Target, the bacterial phosphoribosylformylglycinamidine synthase subunit PurS: MKKVTVAVALRESILDPQGVAVKGGLVQLGFAGVEEVRIGKRIELLVADETTDAMIHEMCQKLLVNTVMEDYRFDVEEVTTA

Starting minibinder: GELSEEEIEKLFNEGQREILEEMMKGDVDDVRESTKKRLKNLREEVKEMVESEDLKELVEEYYDFYSEELEEAMEILREIKALAKR

In silico complex, binder last:
């Protein structure tokens, strides 16, 4: 089995409404030094060993990631029975 | 002339910032409907500034994205307000 970790985030040029809200809350709680908050997604997949990087890109592009608004990267780790 | 993709993005960024500033000043429940209407108006305004179908579709992508993101931001602000009462 392979463990795939996909990190998804808004393109840097796109305003992040959730980040703006969280920043506002942190400043209100007294953390005045918070300049920016960006919120993303971490998606973990467990896939068969024959799953290729190209197939993982396809999963991201077809379903996991809004390719207009978001950037992504992923890491692949082999999972062995201990 | 017709807006570029970069100009569309900037107009949505600017509009969203203004909407979020209003949400943070007021009661989220009081401004929810006016917030949704402002986003819809922004969509229509930007759409009037583009002619190609590709750019109109891009405007729809921004509108759909921000419709969902504004709802999430409103919930965050509501939870922050709840924490302040504890």
């Amino acid at each position: 089995m392979k463990k795939v970790t996909v990190a998804v985030a808004l393109r840097e040029s796109i305003l992040d409404p959730q980040g703006v809200a969280v920043k506002g809350g942190l400043v209100q709680l007294g953390f005045a030094g918070v300049e920016e908050v960006r919120i993303g997604k971490r998606i973990e997949l467990l896939v068969a060993d024959e799953t290729t990087d190209a197939m993982i890109h396809e999963m991201c592009q077809k379903l996991l990631v809004n390719t207009v608004m978001e950037d992504y990267r992923f890491d692949v780790e082999e999972v062995t029975t201990a | 002339g017709e807006l570029s993709e970069e100009e569309i993005e900037k107009l949505f960024n600017e509009g969203q910032r203004e909407i979020l500033e209003e949400m943070m000043k007021g009661d989220v429940d009081d401004v929810r409907e006016s917030t949704k209407k402002r986003l819809k108006n922004l969509r229509e305004e930007v759409k009037e500034m583009v002619e190609s179908e590709d750019l109109k579709e891009l405007v729809e992508e921004y509108y759909d994205f921000y419709s969902e993101e504004l709802e999430e931001a409103m919930e965050i602000l509501r939870e922050i307000k709840a924490l302040a009462k504890r």

All structures and binding changes here came from a computational model judging predicted interfaces, and none was measured.

## Mutant 1: Y66F

Y66, in the binder's third helix, hydrogen-bonded to the backbone of target L15 and lay against P17. The Y66F variant was predicted to bind about as well as its parent, the starting design, and was not kept. F66 gave up the hydrogen bond but retained target P17 and reached I14 and M69. The added nonpolar contact may have offset the missing hydroxyl.

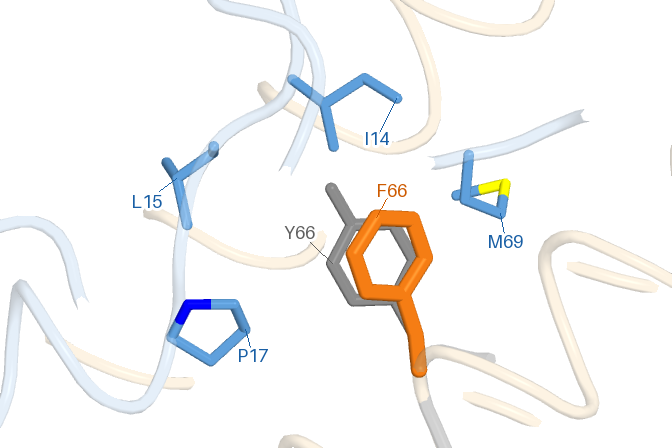
Y66F beside target I14, L15, P17 and M69, with the old side chain in gray, the new one in orange and target residues in blue. In every panel, a dashed line is a polar contact in that particular model; the text counts only contacts that most of the models share.

## Mutant 2: E69F+L77V+I80L

In binder helix 3, E69 hydrogen-bonded to target Q18, touched P17 and sat near the like-charged D16. Further along, L77 met target A21 and I80 met G25. E69F+L77V+I80L lowered the binder's predicted potency, and the parent stayed.

F69 still touched target P17 and Q18, but the hydrogen bond to Q18 passed to binder E72. V77 only grazed target A21, while L80 remained on G25. Thinner packing or the loss of the glutamate could have been responsible, though the three replacements could not be separated.

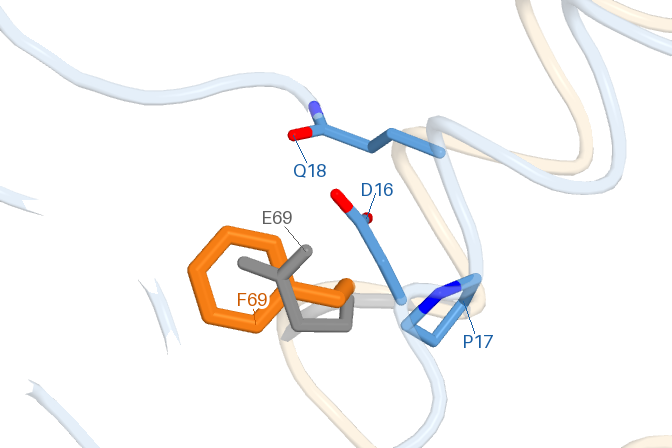
E69F with target D16, P17 and Q18.

## Mutant 3: E9Y+N13Y+F65Y

E9, in binder helix 1, formed a salt bridge with target R11, hydrogen-bonded to S13 and touched I14. Binder N13 hydrogen-bonded to the backbone of target S13 and L15, and F65 in helix 3 rested on target L10 and M69. Predicted affinity after E9Y+N13Y+F65Y was greatly reduced, and the mutant was dropped.

The model could not place this binder reliably, so no new contacts could be read. Bulky rings may have disrupted the polar pairings along the target's loop, or the new hydroxyl at 65 may have suited its nonpolar surroundings poorly.

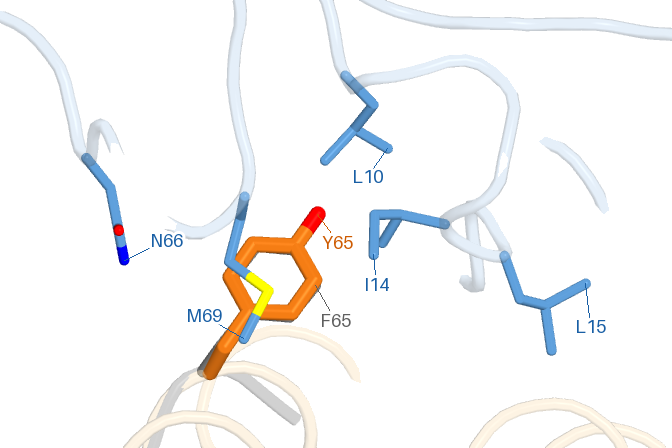
F65Y among target L10, I14, L15, N66 and M69.

## Mutant 4: E9L

This replacement altered only binder E9, the partner of target R11, S13 and I14. Its modelled effect was a looser hold on the target, so E9 was retained. L9 still lay against target S13 and I14 but could form neither the salt bridge nor the hydrogen bond. Binder Y62 also lost its hydrogen bond to target R11. The glutamate probably held that arginine in a small polar network that nonpolar contact could not replace.

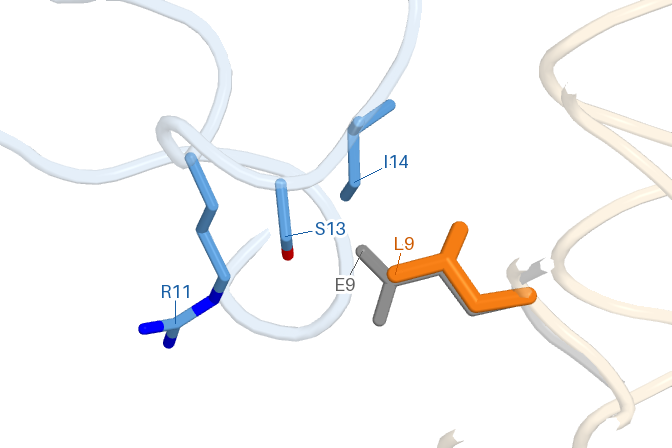
E9L beside target R11, S13 and I14.

## Mutant 5: E72K+I80V+A84L

These positions followed binder helix 3 along the target's helix: E72 touched target Q18, I80 covered G25, and A84 just reached Q28. E72K+I80V+A84L was predicted to strengthen binding, and this mutant became the parent.

K72 and V80 kept the same partners, whereas L84 settled against target Q28 and L29. The longer nonpolar side chain plausibly extended the interface, and lysine may have eased the negative charge near target D16. No replacement was tested alone, so the gain belonged to the set.

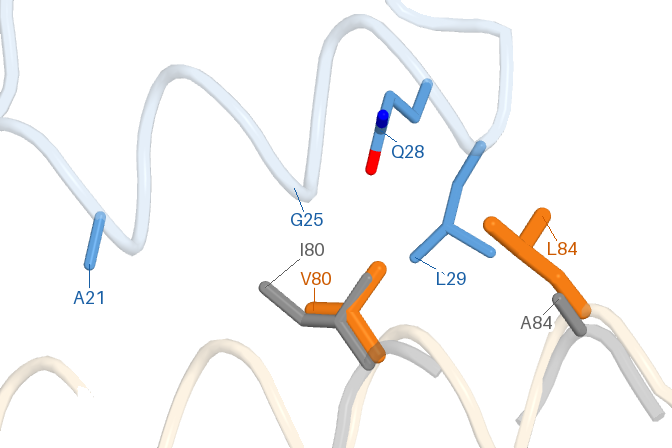
I80V and A84L with target A21, G25, Q28 and L29.

## Mutant 6: L20H+L58A+I76V

L20 in binder helix 1 lay on target P17 and V20. In helix 3, L58 brushed target V68, and I76 fitted against Q18, A21 and V22. In the L20H+L58A+I76V variant, the computed hold on the target was much weaker, and the parent stood.

H20 lost target P17, A58 had no lasting contact, and V76 lost Q18. Each replacement made a nonpolar side chain smaller or more polar, so the penalty may have accumulated across several sites.

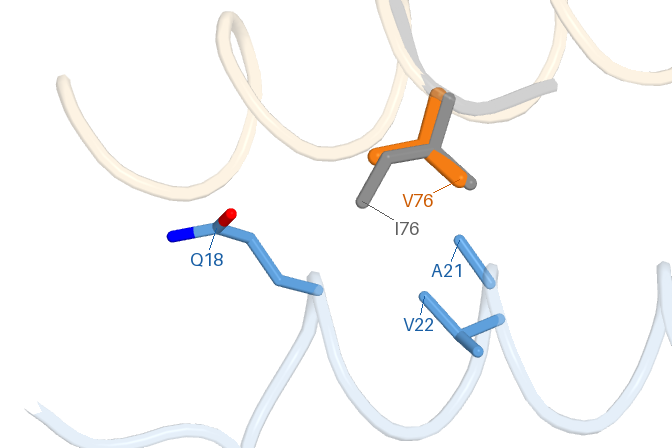
I76V with target Q18, A21 and V22.

## Mutant 7: N13L+E69F+L77N

Binder N13 bonded to the target's loop backbone at S13 and L15, E69 bonded to target Q18, and L77 covered A21. The N13L+E69F+L77N variant behaved in the model as a severely compromised binder and was discarded.

No trustworthy arrangement of the complex emerged. Two hydrogen-bonding side chains had become nonpolar and a nonpolar one had become polar, which probably mismatched the target's surface, although the individual costs remained unknown.

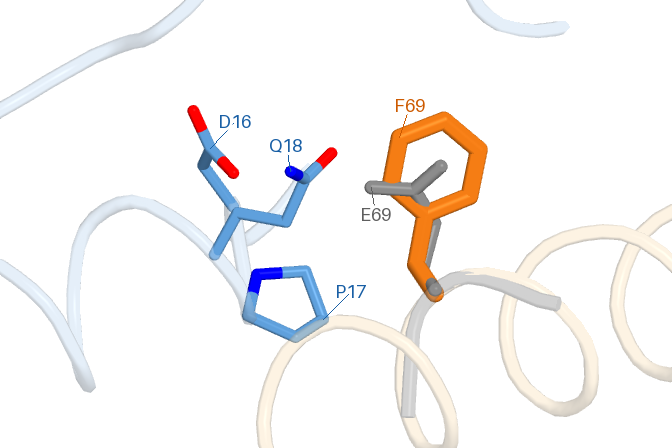
E69F beside target D16, P17 and Q18.

## Mutant 8: I76L

Binder I76 sat against Q18, A21 and V22 on the target's helix. I76L rendered the binder less potent in the prediction, and isoleucine stayed. L76 kept target Q18 and V22 but lost A21. Since these isomers differ in branching, shape seemed to matter more than hydrophobicity alone. The valine in mutant 6 had likewise covered only part of this patch.

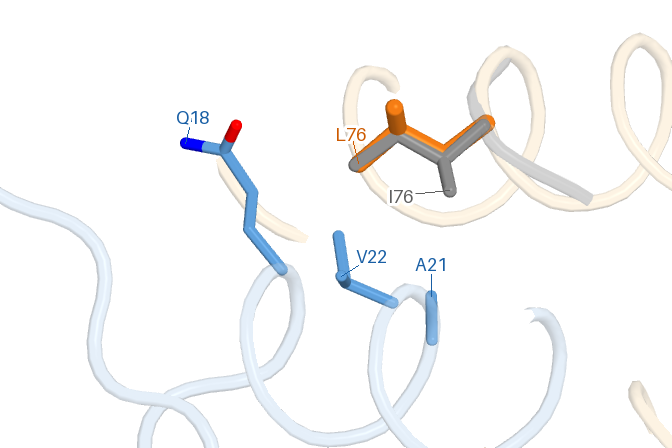
I76L against target Q18, A21 and V22.

## Mutant 9: L20Y+E69T+L84I

In the parent, L20 touched target P17 and V20, E69 touched P17 and bonded to Q18, and L84 spanned Q28 and L29. Expected affinity after L20Y+E69T+L84I was reduced, and none of the three was carried forward.

Each new residue lost a partner on the target: Y20 lost V20, T69 lost Q18, and I84 lost L29. The shorter reach of threonine and the altered shapes at 20 and 84 could all have contributed.

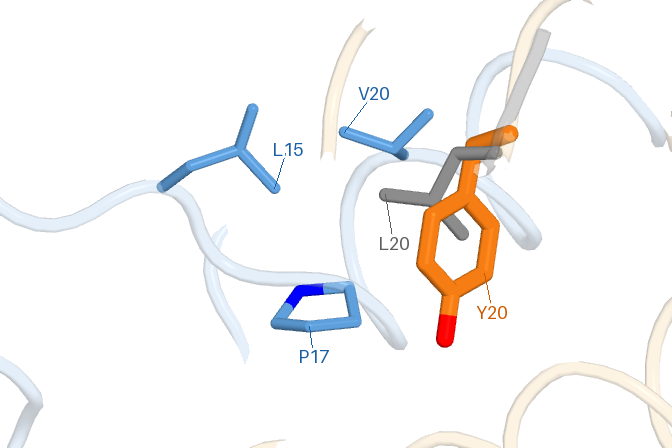
L20Y near target L15, P17 and V20.

## Mutant 10: R17L

R17 in binder helix 1 leaned on target L15. With R17L, the modelled hold was neither tighter nor looser, and the parent was kept. L17 touched the same target leucine. This suggested that the arginine contributed through its hydrocarbon stem, with little need for its charge.

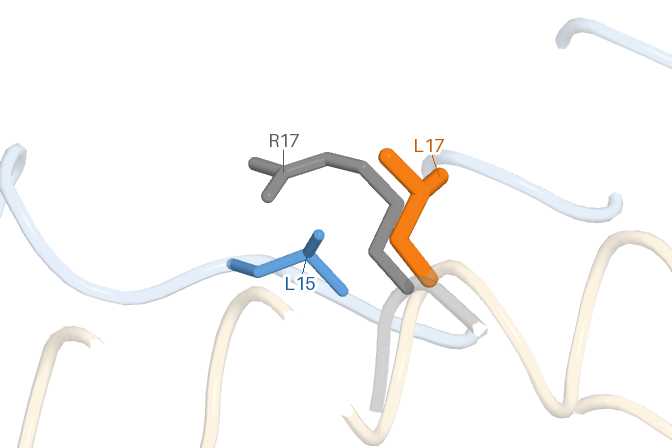
R17L next to target L15.

## Mutant 11: E69P

Binder E69, close to the acidic target D16, touched P17 and hydrogen-bonded to Q18. On its own, E69P was predicted to weaken binding, and it was not adopted.

P69 stayed on target P17, joined by binder L70, but the bond to Q18 disappeared. Removing the like charge was evidently not enough to compensate. Proline also tends to distort helices, so the loss could not be assigned entirely to the hydrogen bond.

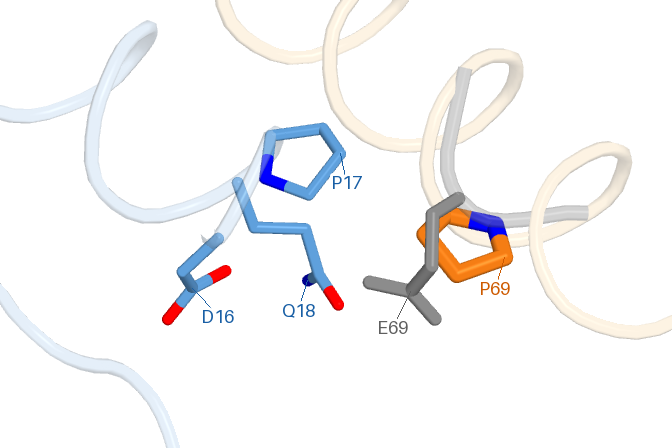
E69P with target D16, P17 and Q18.

## Mutant 12: N13Q+L20Q+Y66F

Binder N13 bonded to the backbone of target S13 and L15, L20 covered P17 and V20, and Y66 bonded to the L15 backbone beside P17. In the N13Q+L20Q+Y66F variant, the predicted hold was weaker, leaving the parent in place.

Q13 kept the bond to target L15 and touched I14, but lost S13. Q20 retained its partners and added a bond to the target P17 backbone, while F66 touched only P17. Elsewhere, binder E9 no longer rested on target S13, R17 left L15, and Y62 lost its bond to R11. Y66F had been neutral alone in an earlier parent, so the glutamines were the likelier cause, perhaps by shifting the fit along the target's loop.

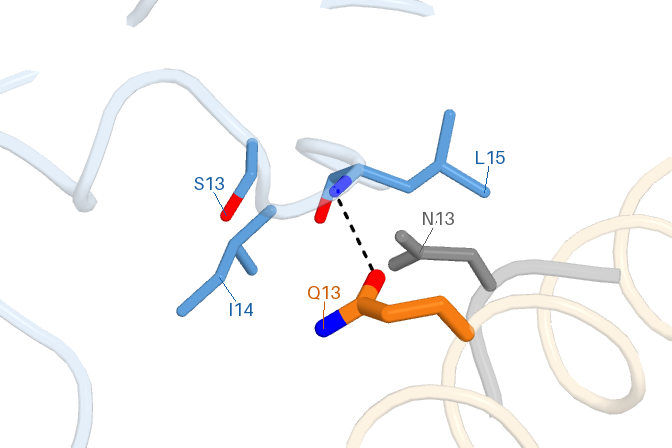
N13Q beside target S13, I14 and L15.

## Mutant 13: L83A

L83, near the end of binder helix 3, contacted target L29. The L83A variant behaved as a binder equivalent to the parent in the model and was not kept. A83 scarcely reached target L29. That contact appeared dispensable, possibly because binder L84 covered the same residue.

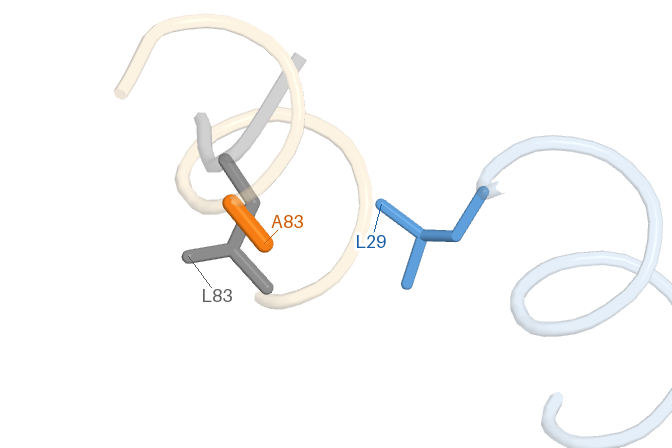
L83A near target L29.

## Mutant 14: Q16V

Q16 in binder helix 1 made only glancing contact with target L15 and P17. Q16V rendered the binder more potent in the prediction, and this mutant became the parent.

V16 sat firmly against target L15, and binder Y62 gained contact with target I14. A compact nonpolar side chain probably suited the leucine better than a flexible polar amide had.

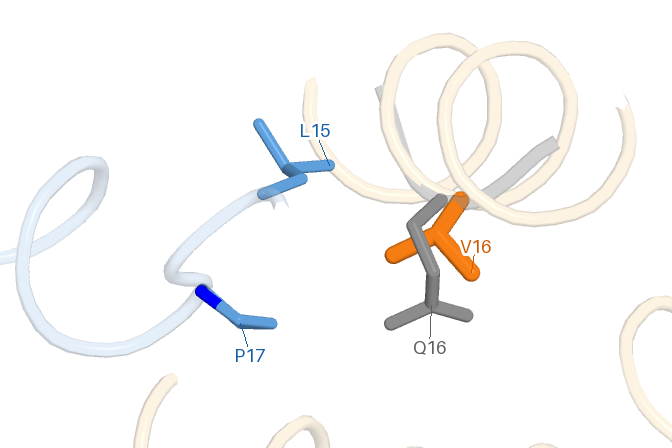
Q16V with target L15 and P17.

## Mutant 15: E9Y+E69S+K72H

Binder E9 paired with target R11 and S13, E69 hydrogen-bonded to Q18, and K72 lay against Q18. Computed affinity after E9Y+E69S+K72H was reduced, and the parent was retained.

Y9 touched target S13 and I14 without the polar bonds, and binder Y62 again lost target R11, as with E9L. S69 lost the bond to target Q18 but kept P17, which binder L70 also reached. H72 remained on Q18. The missing polar interactions offered a likely explanation consistent with earlier mutants.

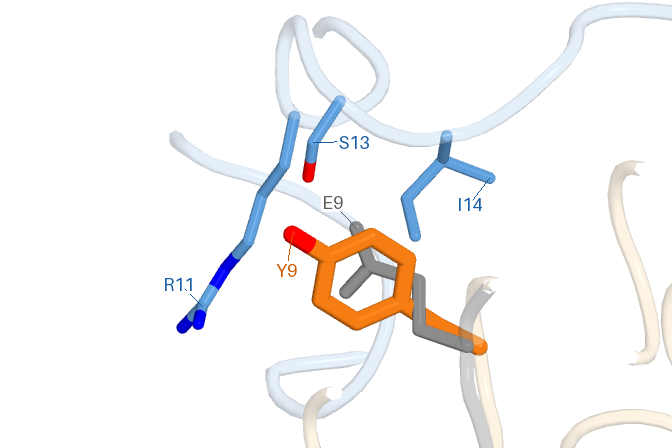
E9Y beside target R11, S13 and I14.

## Mutant 16: K40R

K40 lay in binder helix 2 and had no persistent contact with the target. K40R left the modelled hold about the same and was not carried forward. R40 also stayed clear of the target, and exchanging one positive residue for another away from the interface presumably changed little.

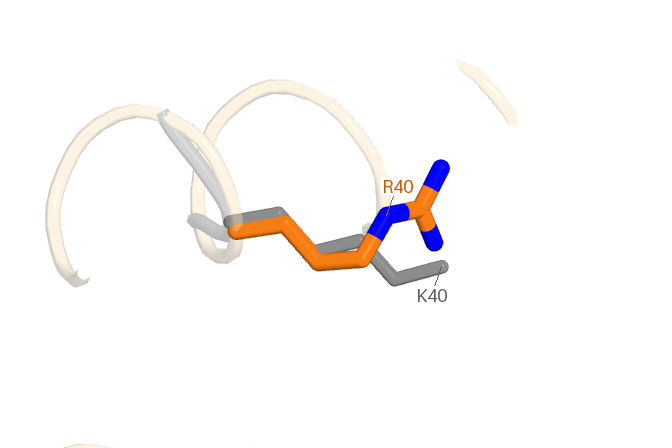
K40R, with no target residue close enough to be drawn.

## Mutant 17: R17L

Binder R17 still rested on target L15, now with V16 as its neighbor. R17L was predicted to leave binding as it was in this parent too, and arginine stayed. L17 preserved the contact with target L15. Binder Y62 lost target I14 without evident cost, which suggested that this contact had not been the main benefit of Q16V.

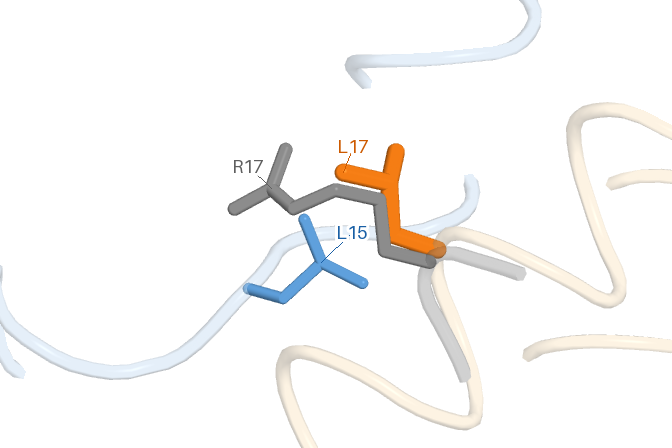
R17L against target L15.

## Mutant 18: L77F

L77 in binder helix 3 covered target A21. In the L77F variant, the predicted hold was essentially unchanged, and leucine was retained. F77 stayed on target A21, while binder M24 lost target V20 and Y62 lost I14. The site seemed to accept a larger nonpolar side chain without rewarding it.

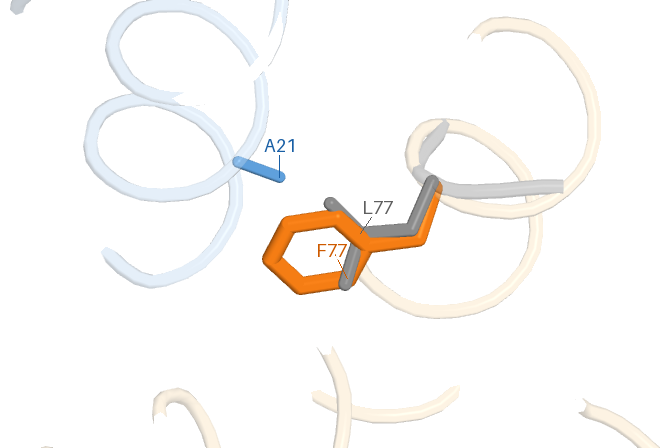
L77F with target A21.

## Final design and target preferences

The best design was mutant 14, which carried Q16V+E72K+I80V+A84L. Its interface was modelled with confidence, and it was predicted to bind far better than the starting design.

Final sequence: GELSEEEIEKLFNEGVREILEEMMKGDVDDVRESTKKRLKNLREEVKEMVESEDLKELVEEYYDFYSEELEKAMEILREVKALLKR

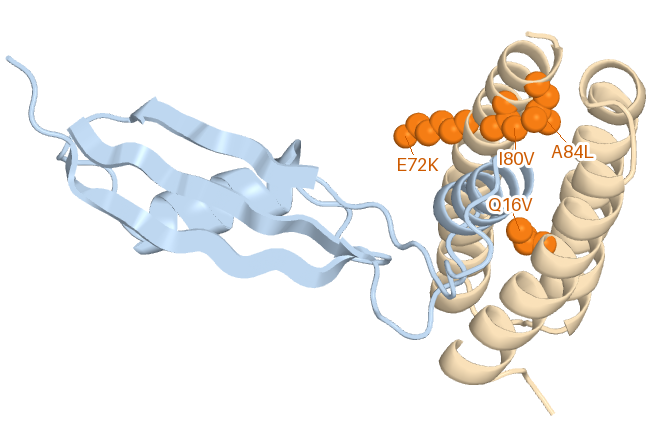
The final complex, with the target in pale blue, the binder in pale orange and side chains that differ from the start as orange spheres.

Along the target's R11 to L15 loop, the predictions favored polar partners with nonpolar packing beside them. Binder E9 supplied the acid for target R11, supported by Y62, and valine at binder position 16 suited target L15. Binder N13 bonded to the loop backbone, and every mutant replacing it fared worse, though all carried other changes. Binder F65 covered target L10, I14 and M69, while position 66 accepted either tyrosine or phenylalanine.

Along the target's helix, the predictions favored well-fitted aliphatic side chains, most clearly binder I76 against target Q18, A21 and V22. Binder L20 on target P17 and V20 was also preferred, as was L84 on Q28 and L29 together with K72 and V80, though this evidence came from combined replacements. No mutant replacing binder E69, the hydrogen-bond partner of target Q18, matched its parent, despite the nearby D16.

Binder positions 17, 40, 77 and 83 tolerated the single replacements tried. The predictions argued against removing the acid at 9, placing proline at 69, reshaping I76, or combining replacements that stripped hydrogen bonds from the loop and nonpolar cover from the helix.